Mutating an antibody Fv against a bacterial DUF4411 protein

The target was a bacterial DUF4411 domain-containing protein: MSYIFDTSAFSQLFRNYYRGRFPTLWGQFDSLVQAGSITATREVAREIEDGPVATLRDWAKGQKPLFPSPAAEEGAFVSKIFAVRHFQQVIEQKKLLKGGKNADPFVIARAAVLEATVVTIEGKPKNGAKIPNICEHFKIDCVSLEGFMEREDWSF

The starting antibody Fv had these variable domains: VH: QVQLVQSGAEVKKPGSSVKVSCKASGGTSSSGGTNWVRQAPGQGLEWMGGINPKIDTINYAQKFQGRVTITADKSTSTAYMELSSLRSEDTAVYYCARRDGALPGYSRAMAVWGQGTTVTVSS VL: QSVLTQPPSASGTPGQRVTISCSGSSSNIGEYDVNWYQQLPGTAPKLLIYDDSYRPSGVPDRFSGSKSGTSASLAISGLQSEDEADYYCAADDSSLSAWVFGGGIKLTVL

Predicted starting complex, target first:
């Protein structure tokens, strides 16, 4: 099973769980990363670099294969997302608020192309344009961080 | 492991069309995208386009835009490439290619290739 | 001309190390992972290296890939007679919205 993590999911893990305090969790996480079951996007790496979580920034620098450039098929899917005017407007507005960066459409597009599950802590407001809303529209599997742990049968 | 089996060799006259099929087997679903790549005699590989019917995307290389049509039939796990207005320089081996689920989930590499379909265009 | 540039040929003797180059641009190799394909005469291409440097199951560890900037390299150590083949680099290209290939390099084992 393959997962595409957004910035929020990485940030929650790294902010809330120190490696020295949660060795079983990090052992299981690192195994999935090493196996290629967890990946993300270049745009997520850019958001991490600008973000406030120092341990995550340092870790991401050593994980270059997790953050590939978008491919042509992923770009074609991003165009499909932007063809829905409501999604385009919210994505562009969020991009302006984040200093010209928004990984959301690329996370979703990579999951679509790879038939993977998006992992995010974003909520799903009614008639919204957050990651879970867009995933629902395009029938892309999307779970919370807790849902990811449940699917991987993590217990501590 | 997914296997790709292509239709047989074809001899065509200039100005006609050819339609090559690529059937995927091995597993319960052949839902990944299919790419088409050709190779003229003594020449290199040239990507023509691709289709991913699960996410409803089609991409064509600009050189072939207007002459190539790529389609898929989910029910038979078969992709098709049709090239129209054939010329002698379209003589080539035509391959279909897909990613392999055995590679890590983040890889888009064309890991599985059909055997190739030779299309000869001659008068 | 091919979008990615490879020398047309290379040669080596059994046991030697050979390095095969692939040159691109910021719109392909500079942004996207490089894959390498081996093509034996009369056969379909076979994936040799994916995502710059990883080997599929069954590919010997004497094959290695690397990337720097807009260039990529395939190294073959301990050259064997069965390595005689054509080798292609490939990547996505953002300006063309397409897969692009090198022109291929014929490796001869003397």
């Amino acid at each position: 099973m393959s997962y595409i993590f957004d910035t929020s999911a990485f940030s929650q893990l790294f902010r809330n769980y120190y490696r020295g305090r949660f060795p079983t969790l990090w052992g299981q996480f690192d195994s999935l990363v090493q196996a290629g079951s967890i990946t993300a996007t270049r745009e997520v790496a850019r958001e991490i670099e600008d973000g406030p979580v120092a341990t995550l920034r340092d870790w991401a620098k050593g994980q270059k294969p997790l953050f590939p450039s978008p491919a042509a098929e992923e770009g074609a899917f991003v165009s499909k997302i932007f063809a829905v005017r409501h999604f385009q407007q919210v994505i562009e507005q969020k991009k302006l608020l984040k200093g010209g960066k928004n990984a959301d459409p690329f996370v979703i597009a990579r999951a679509a192309v790879l038939e993977a599950t998006v992992v995010t802590i974003e909520g799903k407001p009614k008639n919204g344009a957050k990651i879970p809303n867009i995933c629902e529209h395009f029938k892309i599997d999307c779970v919370s961080l807790e849902g990811f742990m449940e699917r991987e049968d993590w217990s501590f | 492991q997914v296997q790709l089996v292509q239709s047989g060799a074809e001899v065509k006259k200039p100005g006609s069309s050819v339609k090559v099929s690529c059937k995927a087997s091995g597993g319960t679903s052949s839902s990944g995208g299919t790419n088409w790549v050709r190779q003229a005699p003594g020449q290199g590989l040239e990507w023509m386009g691709g289709i991913n019917p699960k996410i409803d995307t089609i991409n064509y290389a600009q050189k072939f835009q207007g002459r190539v049509t790529i389609t898929a039939d989910k029910s038979t796990s078969t992709a098709y490439m049709e090239l129209s207005s054939l010329r002698s320089e379209d003589t080539a081996v035509y391959y279909c290619a897909r990613r392999d689920g055995a590679l890590p989930g983040y890889s888009r590499a064309m890991a599985v290739w059909g055997q190739g379909t030779t299309v000869t265009v001659s008068s | 001309q091919s979008v990615l540039t490879q020398p047309p040929s290379a040669s080596g003797t059994p046991g030697q190390r050979v390095t095969i180059s692939c040159s691109g641009s910021s719109s392909n190799i500079g942004e996207y992972d490089v894959n390498w394909y081996q093509q034996l005469p009369g056969t379909a291409p076979k994936l040799l290296i994916y995502d710059d440097s990883y080997r599929p199951s069954g590919v010997p560890d004497r094959f290695s890939g690397s990337k720097s900037g807009t260039s990529a390299s395939l190294a073959i150590s301990g050259l064997q007679s069965e390595d005689e083949a054509d080798y292609y680099c490939a990547a996505d290209d953002s300006s063309l919205s397409a897969w692009v290939f090198g022109g291929g390099i014929k490796l001869t084992v003397l």

The site centred on target residues Ser69 to Lys80 and Arg110 to Glu115, two stretches of helix and loop. They offered nonpolar side chains, including Phe77, Val113 and Leu114, among charged ones such as Glu73, Lys80 and Glu115. Numbering here is sequential along each chain and follows no antibody scheme. All structures and outcomes came from computation, and none from experiment. Each step was made from, and compared with, the best design so far, called the reference.

Step 1 put tyrosine in place of heavy-chain Asn52, which hydrogen-bonded to target Glu73, and aspartate in place of heavy-chain Ser107, which grazed target Leu114. Modeling suggested that the binder lost much of its affinity. No reliable pose emerged, so neither mutation could be singled out, although a lost hydrogen bond was one possible cause.

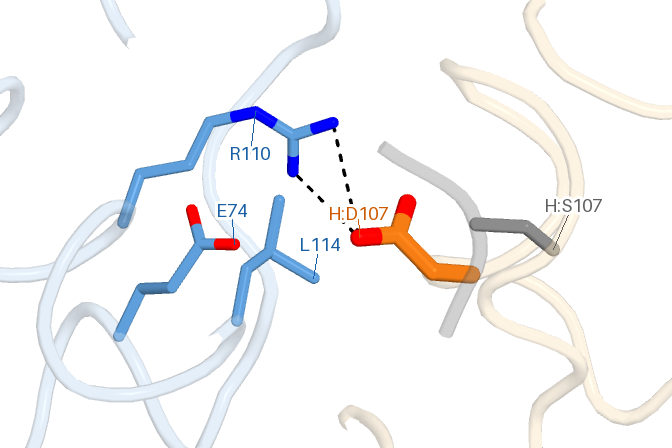
Aspartate in place of heavy-chain Ser107, with the old side chain gray, the new one orange, and target Glu74, Arg110 and Leu114 blue. Each close-up shows one of several predicted models, with close polar atoms joined by dashes; the text counts only contacts that most of the models share.

Step 2 put tyrosine in place of heavy-chain Arg108, which lay against target Ala71 and formed a salt bridge with target Glu73. The variant was predicted to bind less strongly than the reference. Its pose was uncertain, but a neutral ring could not keep the salt bridge, and in this background apparently nothing made up for that.

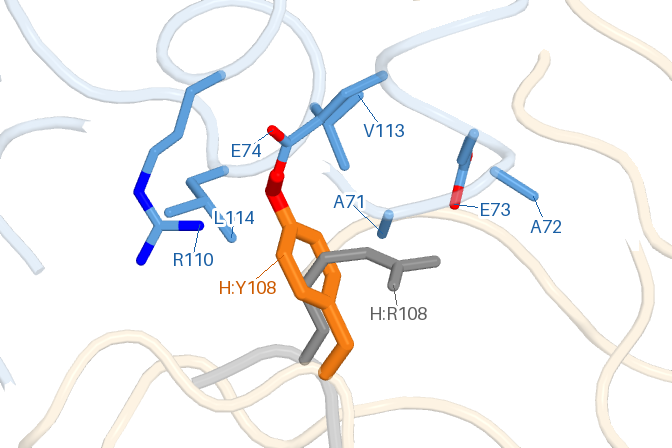
Tyrosine in place of heavy-chain Arg108, with target Ala71, Glu73 and Glu74.

Step 3 put leucine in place of heavy-chain Arg99, which rested on target Leu114. Following this mutation, predicted binding was reduced. The new contacts could not be established; leucine may have lacked the reach or charge of arginine.

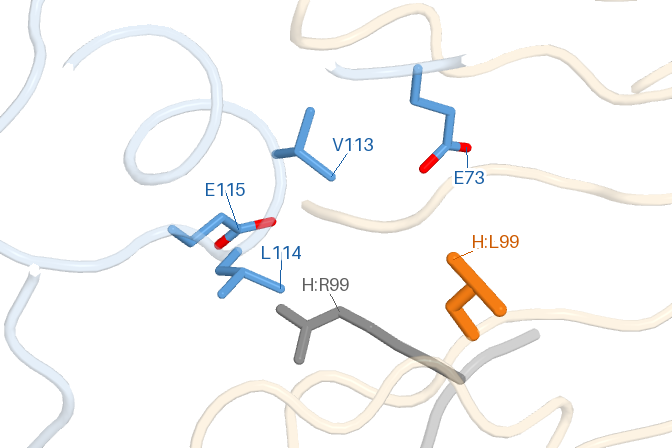
Leucine in place of heavy-chain Arg99, with target Val113 and Leu114.

Step 4 put asparagine in place of heavy-chain Lys54, which leaned on target Glu115 and formed a salt bridge with it. In the model, the change seemed to hurt. There was no dependable pose, but a short, neutral amide was probably a poorer partner for the glutamate.

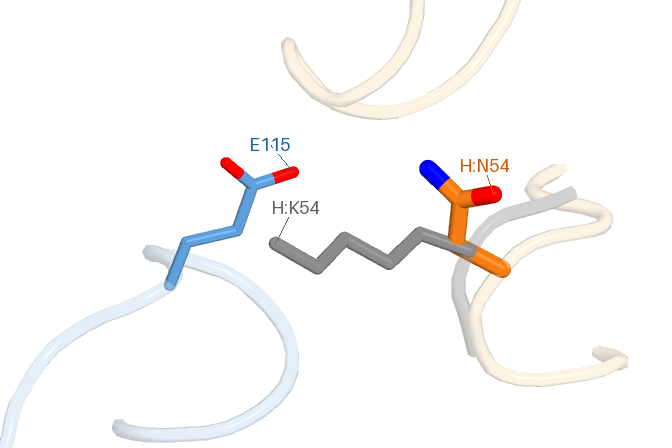
Asparagine in place of heavy-chain Lys54, with target Glu115.

Step 5 combined three heavy-chain mutations: tryptophan in place of Asp56, lysine in place of Thr57 and leucine in place of Gly105. Asp56 formed a salt bridge with target Lys80, Thr57 contacted target Ala76, and Gly105 brushed target Ser2, Gly36 and Leu114. Computed affinity turned out lower, and the starting design remained the reference. The geometry was unresolved, though removing a negative charge and adding a positive one near target Lys80 may have contributed.

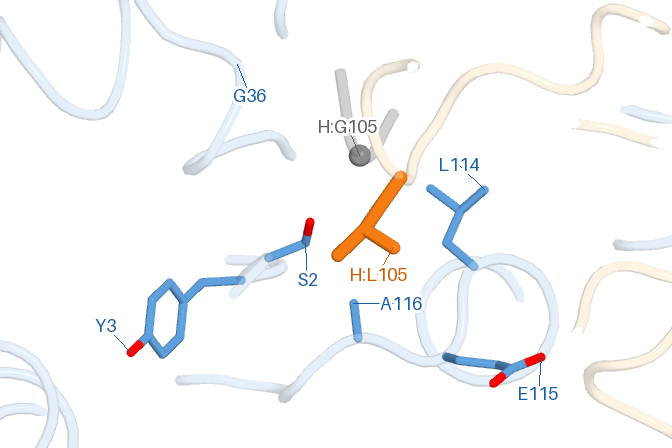
Leucine in place of heavy-chain Gly105, overlaid on the reference pose, with target Ser2, Gly36 and Leu114.

Step 6 put tryptophan in place of heavy-chain Ile55, which sat against target Glu73, Phe77, Ala112 and Val113. Modeling suggested that the binder gained affinity, and the variant became the reference. Trp55 kept target Phe77 and Ala112 and reached Lys80, Phe138 and Ile140. Its backbone hydrogen-bonded to target Lys80, and its ring nitrogen to the backbone of target Ala112. The broad indole probably suited this largely nonpolar patch well enough to outweigh losses nearby, where heavy-chain Asn52 gave up its bond to target Glu73 and heavy-chain Lys54 parted from target Glu115.

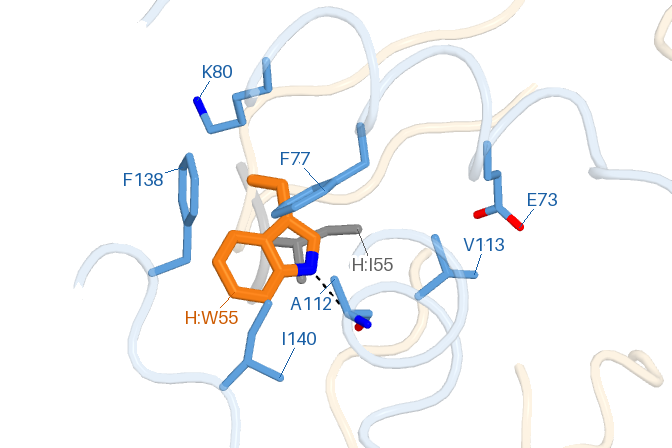
Tryptophan in place of heavy-chain Ile55, with target Phe77, Lys80, Ala112, Phe138 and Ile140.

Step 7 put isoleucine in place of heavy-chain Trp55, with the contacts just described, and aspartate in place of light-chain Glu31, which touched and hydrogen-bonded to target Ser69. The variant was predicted to bind far less strongly than the reference. Ile55 met target Phe77, Ala112 and Val113, heavy-chain Asn52 and Lys54 regained their partners, and light-chain Asp31 held target Ser69 only by a backbone hydrogen bond. Losing the indole probably explained part of the drop, and the shorter acid may have added to it.

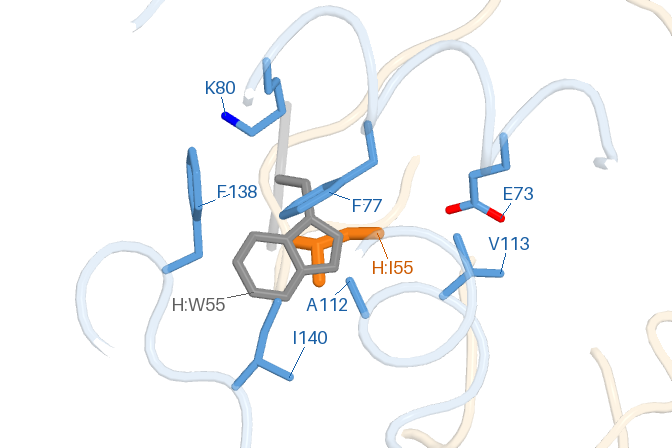
Isoleucine in place of heavy-chain Trp55, with target Phe77, Ala112 and Val113.

Step 8 put threonine in place of heavy-chain Ser30, tyrosine in place of heavy-chain Gly105 and isoleucine in place of light-chain Asp92. The old residues only skimmed the target, the serine at Glu115, the glycine at Ser2 and Leu114, and the aspartate at Ala71. Following these mutations, predicted binding was greatly reduced. Without a trustworthy pose, the cause stayed open.

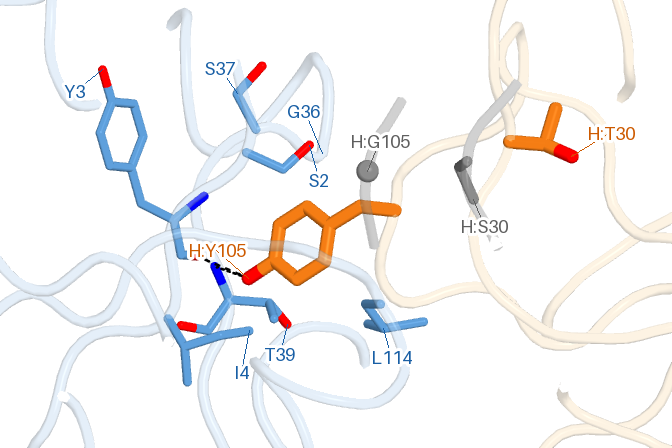
Tyrosine and threonine in place of heavy-chain Gly105 and Ser30, with target Ser2, Gly36 and Leu114.

Step 9 put serine in place of heavy-chain Pro104, which grazed target Ala35, and tryptophan in place of heavy-chain Gly105, beside target Ser2 and Leu114. The pair seemed to hurt modeled binding badly. The complex could not be placed with confidence; a bulky ring, or the loss of a stiffening proline, may have disturbed this loop, CDR-H3.

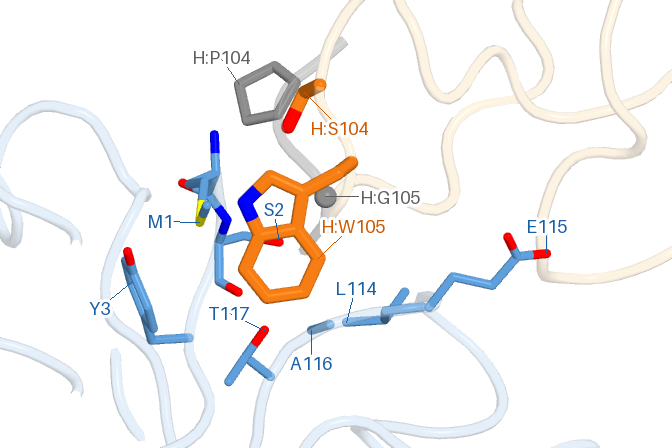
Serine and tryptophan in place of heavy-chain Pro104 and Gly105, overlaid on the reference pose, with target Ser2, Tyr3 and Leu114.

Step 10 put methionine in place of light-chain Ser97, which just reached target Ala72. Computed affinity turned out essentially unchanged, and the mutation was not kept. Methionine made fuller contact with that alanine, but covering so small a group perhaps only repaid the cost of ordering a flexible side chain.

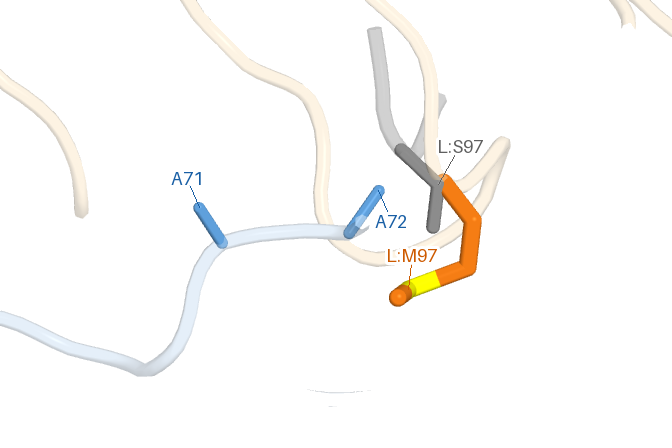
Methionine in place of light-chain Ser97, with target Ala71 and Ala72.

Step 11 put tyrosine in place of heavy-chain Trp55, lysine in place of heavy-chain Arg99 and phenylalanine in place of light-chain Asp92. The tryptophan covered the patch around target Phe77, while the arginine lightly touched target Val113 and Leu114, and the aspartate target Ala71. Modeling suggested a large loss of affinity and gave no reliable pose. Removing the indole was a plausible contributor, though its effect was not isolated.

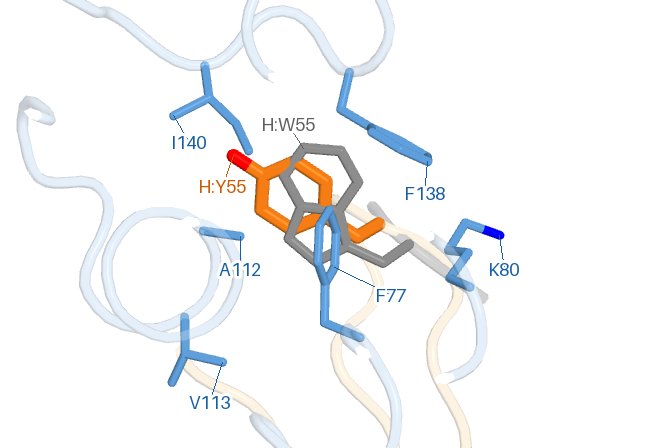
Tyrosine in place of heavy-chain Trp55, with target Phe77, Ala112 and Phe138.

Step 12 put proline in place of heavy-chain Arg99, at the edge of target Val113 and Leu114, and leucine in place of heavy-chain Tyr106, which lay across target Gly36 and Thr39. The variant was predicted to bind much less strongly than the reference. Its contacts were uncertain. Proline may have distorted the base of CDR-H3, or leucine may have been a poor substitute for a flat ring.

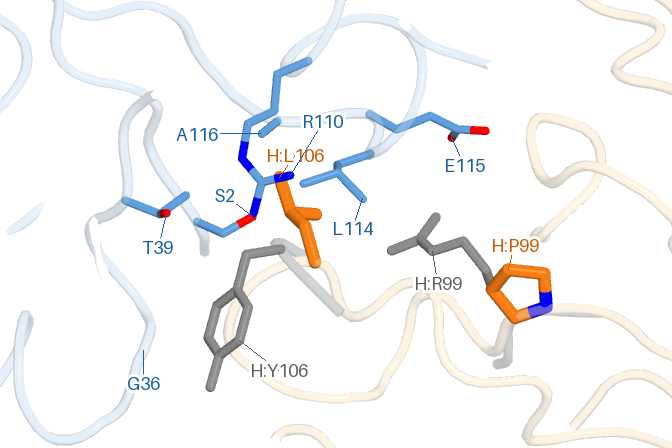
Proline and leucine in place of heavy-chain Arg99 and Tyr106, overlaid on the reference pose, with target Gly36, Thr39 and Leu114.

Step 13 put isoleucine in place of heavy-chain Thr57, proline in place of heavy-chain Gly105 and glutamate in place of light-chain Asp92. The threonine rested on target Ala76, the glycine brushed target Ser2 and Leu114, and the aspartate grazed target Ala71. Following these mutations, predicted binding was greatly enhanced, and all three entered the reference.

Ile57 spread over target Glu73, Ala76, Phe77 and Lys80, Pro105 settled against target Ser2, and Glu92 against target Ala71. Heavy-chain Asn52 recovered its hydrogen bond to target Glu73, and heavy-chain Lys54 its salt bridge to target Glu115. More nonpolar surface along the helix, a stiffer loop and a longer acid could each have helped, but their shares could not be separated.

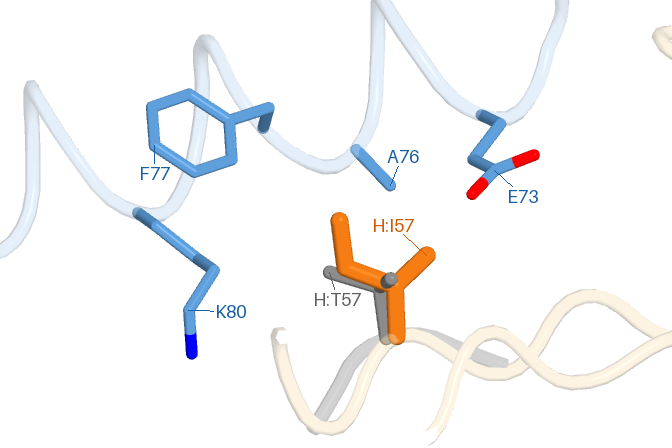
Isoleucine in place of heavy-chain Thr57, with target Glu73, Ala76, Phe77 and Lys80.

Step 14 made three heavy-chain mutations: phenylalanine in place of Trp55, phenylalanine in place of Asn59 and glutamate in place of Tyr106. Trp55 occupied the patch around target Phe77, Asn59 contacted target Ala72, and Tyr106 covered target Gly36 and Thr39. In the model, the combination seemed to hurt severely. No pose was convincing, but phenylalanine could not donate the indole's hydrogen bond and glutamate offered no ring, either of which might have mattered.

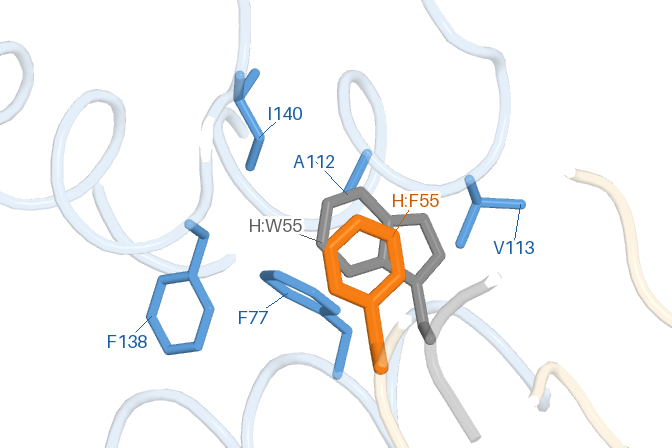
Phenylalanine in place of heavy-chain Trp55, with target Phe77, Ala112 and Ile140.

Step 15 put valine in place of heavy-chain Asn59, which touched target Ala72, and tyrosine in place of heavy-chain Arg108, which still met target Ala71 and paired with target Glu73. Computed affinity turned out higher, and this variant became the reference. Val59 stayed on target Ala72, whose backbone gained a hydrogen bond from light-chain Glu92. Tyr108 kept target Ala71, extended to Val113 and Leu114, and hydrogen-bonded to Glu74, plausibly compensating for the salt bridge. Because the same tyrosine had been unfavorable alone in step 2, its value probably depended on Val59 or on the mutations adopted in between.

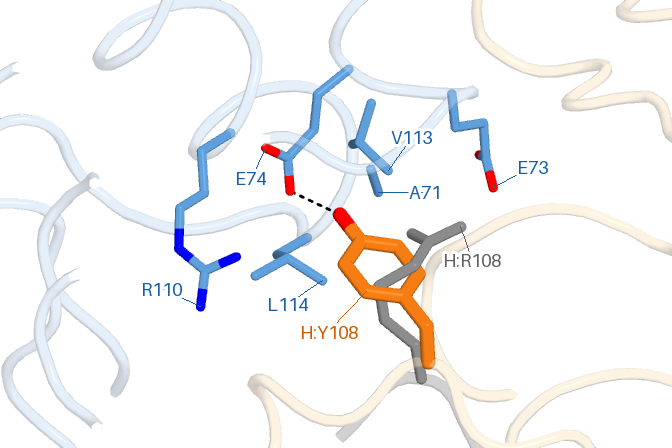
Tyrosine in place of heavy-chain Arg108, with target Ala71, Glu74, Val113 and Leu114.

Step 16 put asparagine in place of heavy-chain Ser31, which lay against target Glu115. Modeling suggested that the binder retained about the same affinity, and serine was kept. Asparagine made only glancing contact with the glutamate, so close packing there seemed to matter little.

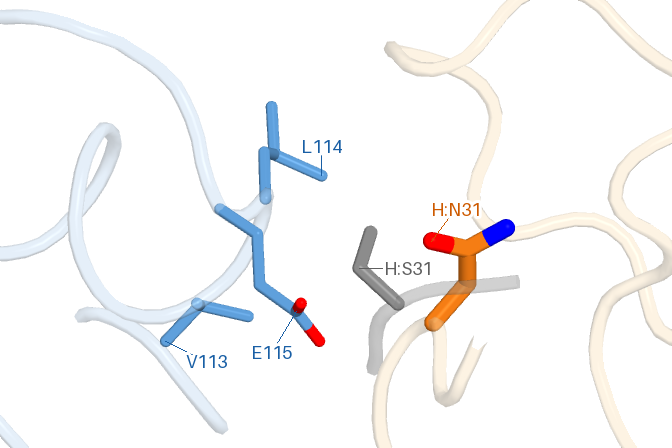
Asparagine in place of heavy-chain Ser31, with target Val113, Leu114 and Glu115.

The best design was that of step 15, predicted to bind far better than the start. It carried heavy-chain Trp55, Ile57, Val59, Pro105 and Tyr108 and light-chain Glu92, and its interface was modeled with confidence.

Its sequences were: VH: QVQLVQSGAEVKKPGSSVKVSCKASGGTSSSGGTNWVRQAPGQGLEWMGGINPKWDIIVYAQKFQGRVTITADKSTSTAYMELSSLRSEDTAVYYCARRDGALPPYSYAMAVWGQGTTVTVSS VL: QSVLTQPPSASGTPGQRVTISCSGSSSNIGEYDVNWYQQLPGTAPKLLIYDDSYRPSGVPDRFSGSKSGTSASLAISGLQSEDEADYYCAAEDSSLSAWVFGGGIKLTVL

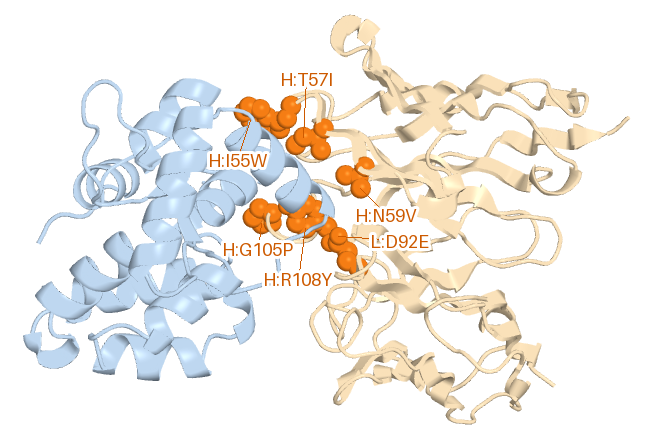
The whole final complex, with the target pale blue, the binder pale orange and side chains that differ from the start as orange spheres.

The predictions favored a nonpolar core in heavy-chain CDR-H2: tryptophan at 55 against target Phe77, Ala112, Phe138 and Ile140, the only gain traced to a single mutation, with branched aliphatic residues at 57 and 59 along the helix. In CDR-H3 they favored Pro105 against target Ser2, Tyr106 over target Gly36 and Thr39, and, only in the later background, Tyr108 between target Ala71 and Leu114. Polar partners surrounded this core, with heavy-chain Asn52 and Lys54 meeting target Glu73 and Glu115, light-chain Glu31 meeting target Arg42, and light-chain Tyr32 and Glu92 bonding to the target backbone.

The predictions disfavored asparagine at heavy-chain 54 and leucine at heavy-chain 99. Less certainly, since these came only in combinations, they also argued against smaller residues in place of heavy-chain Trp55, bulky ones at heavy-chain 105, loss of the ring at heavy-chain 106, and nonpolar side chains at light-chain 92.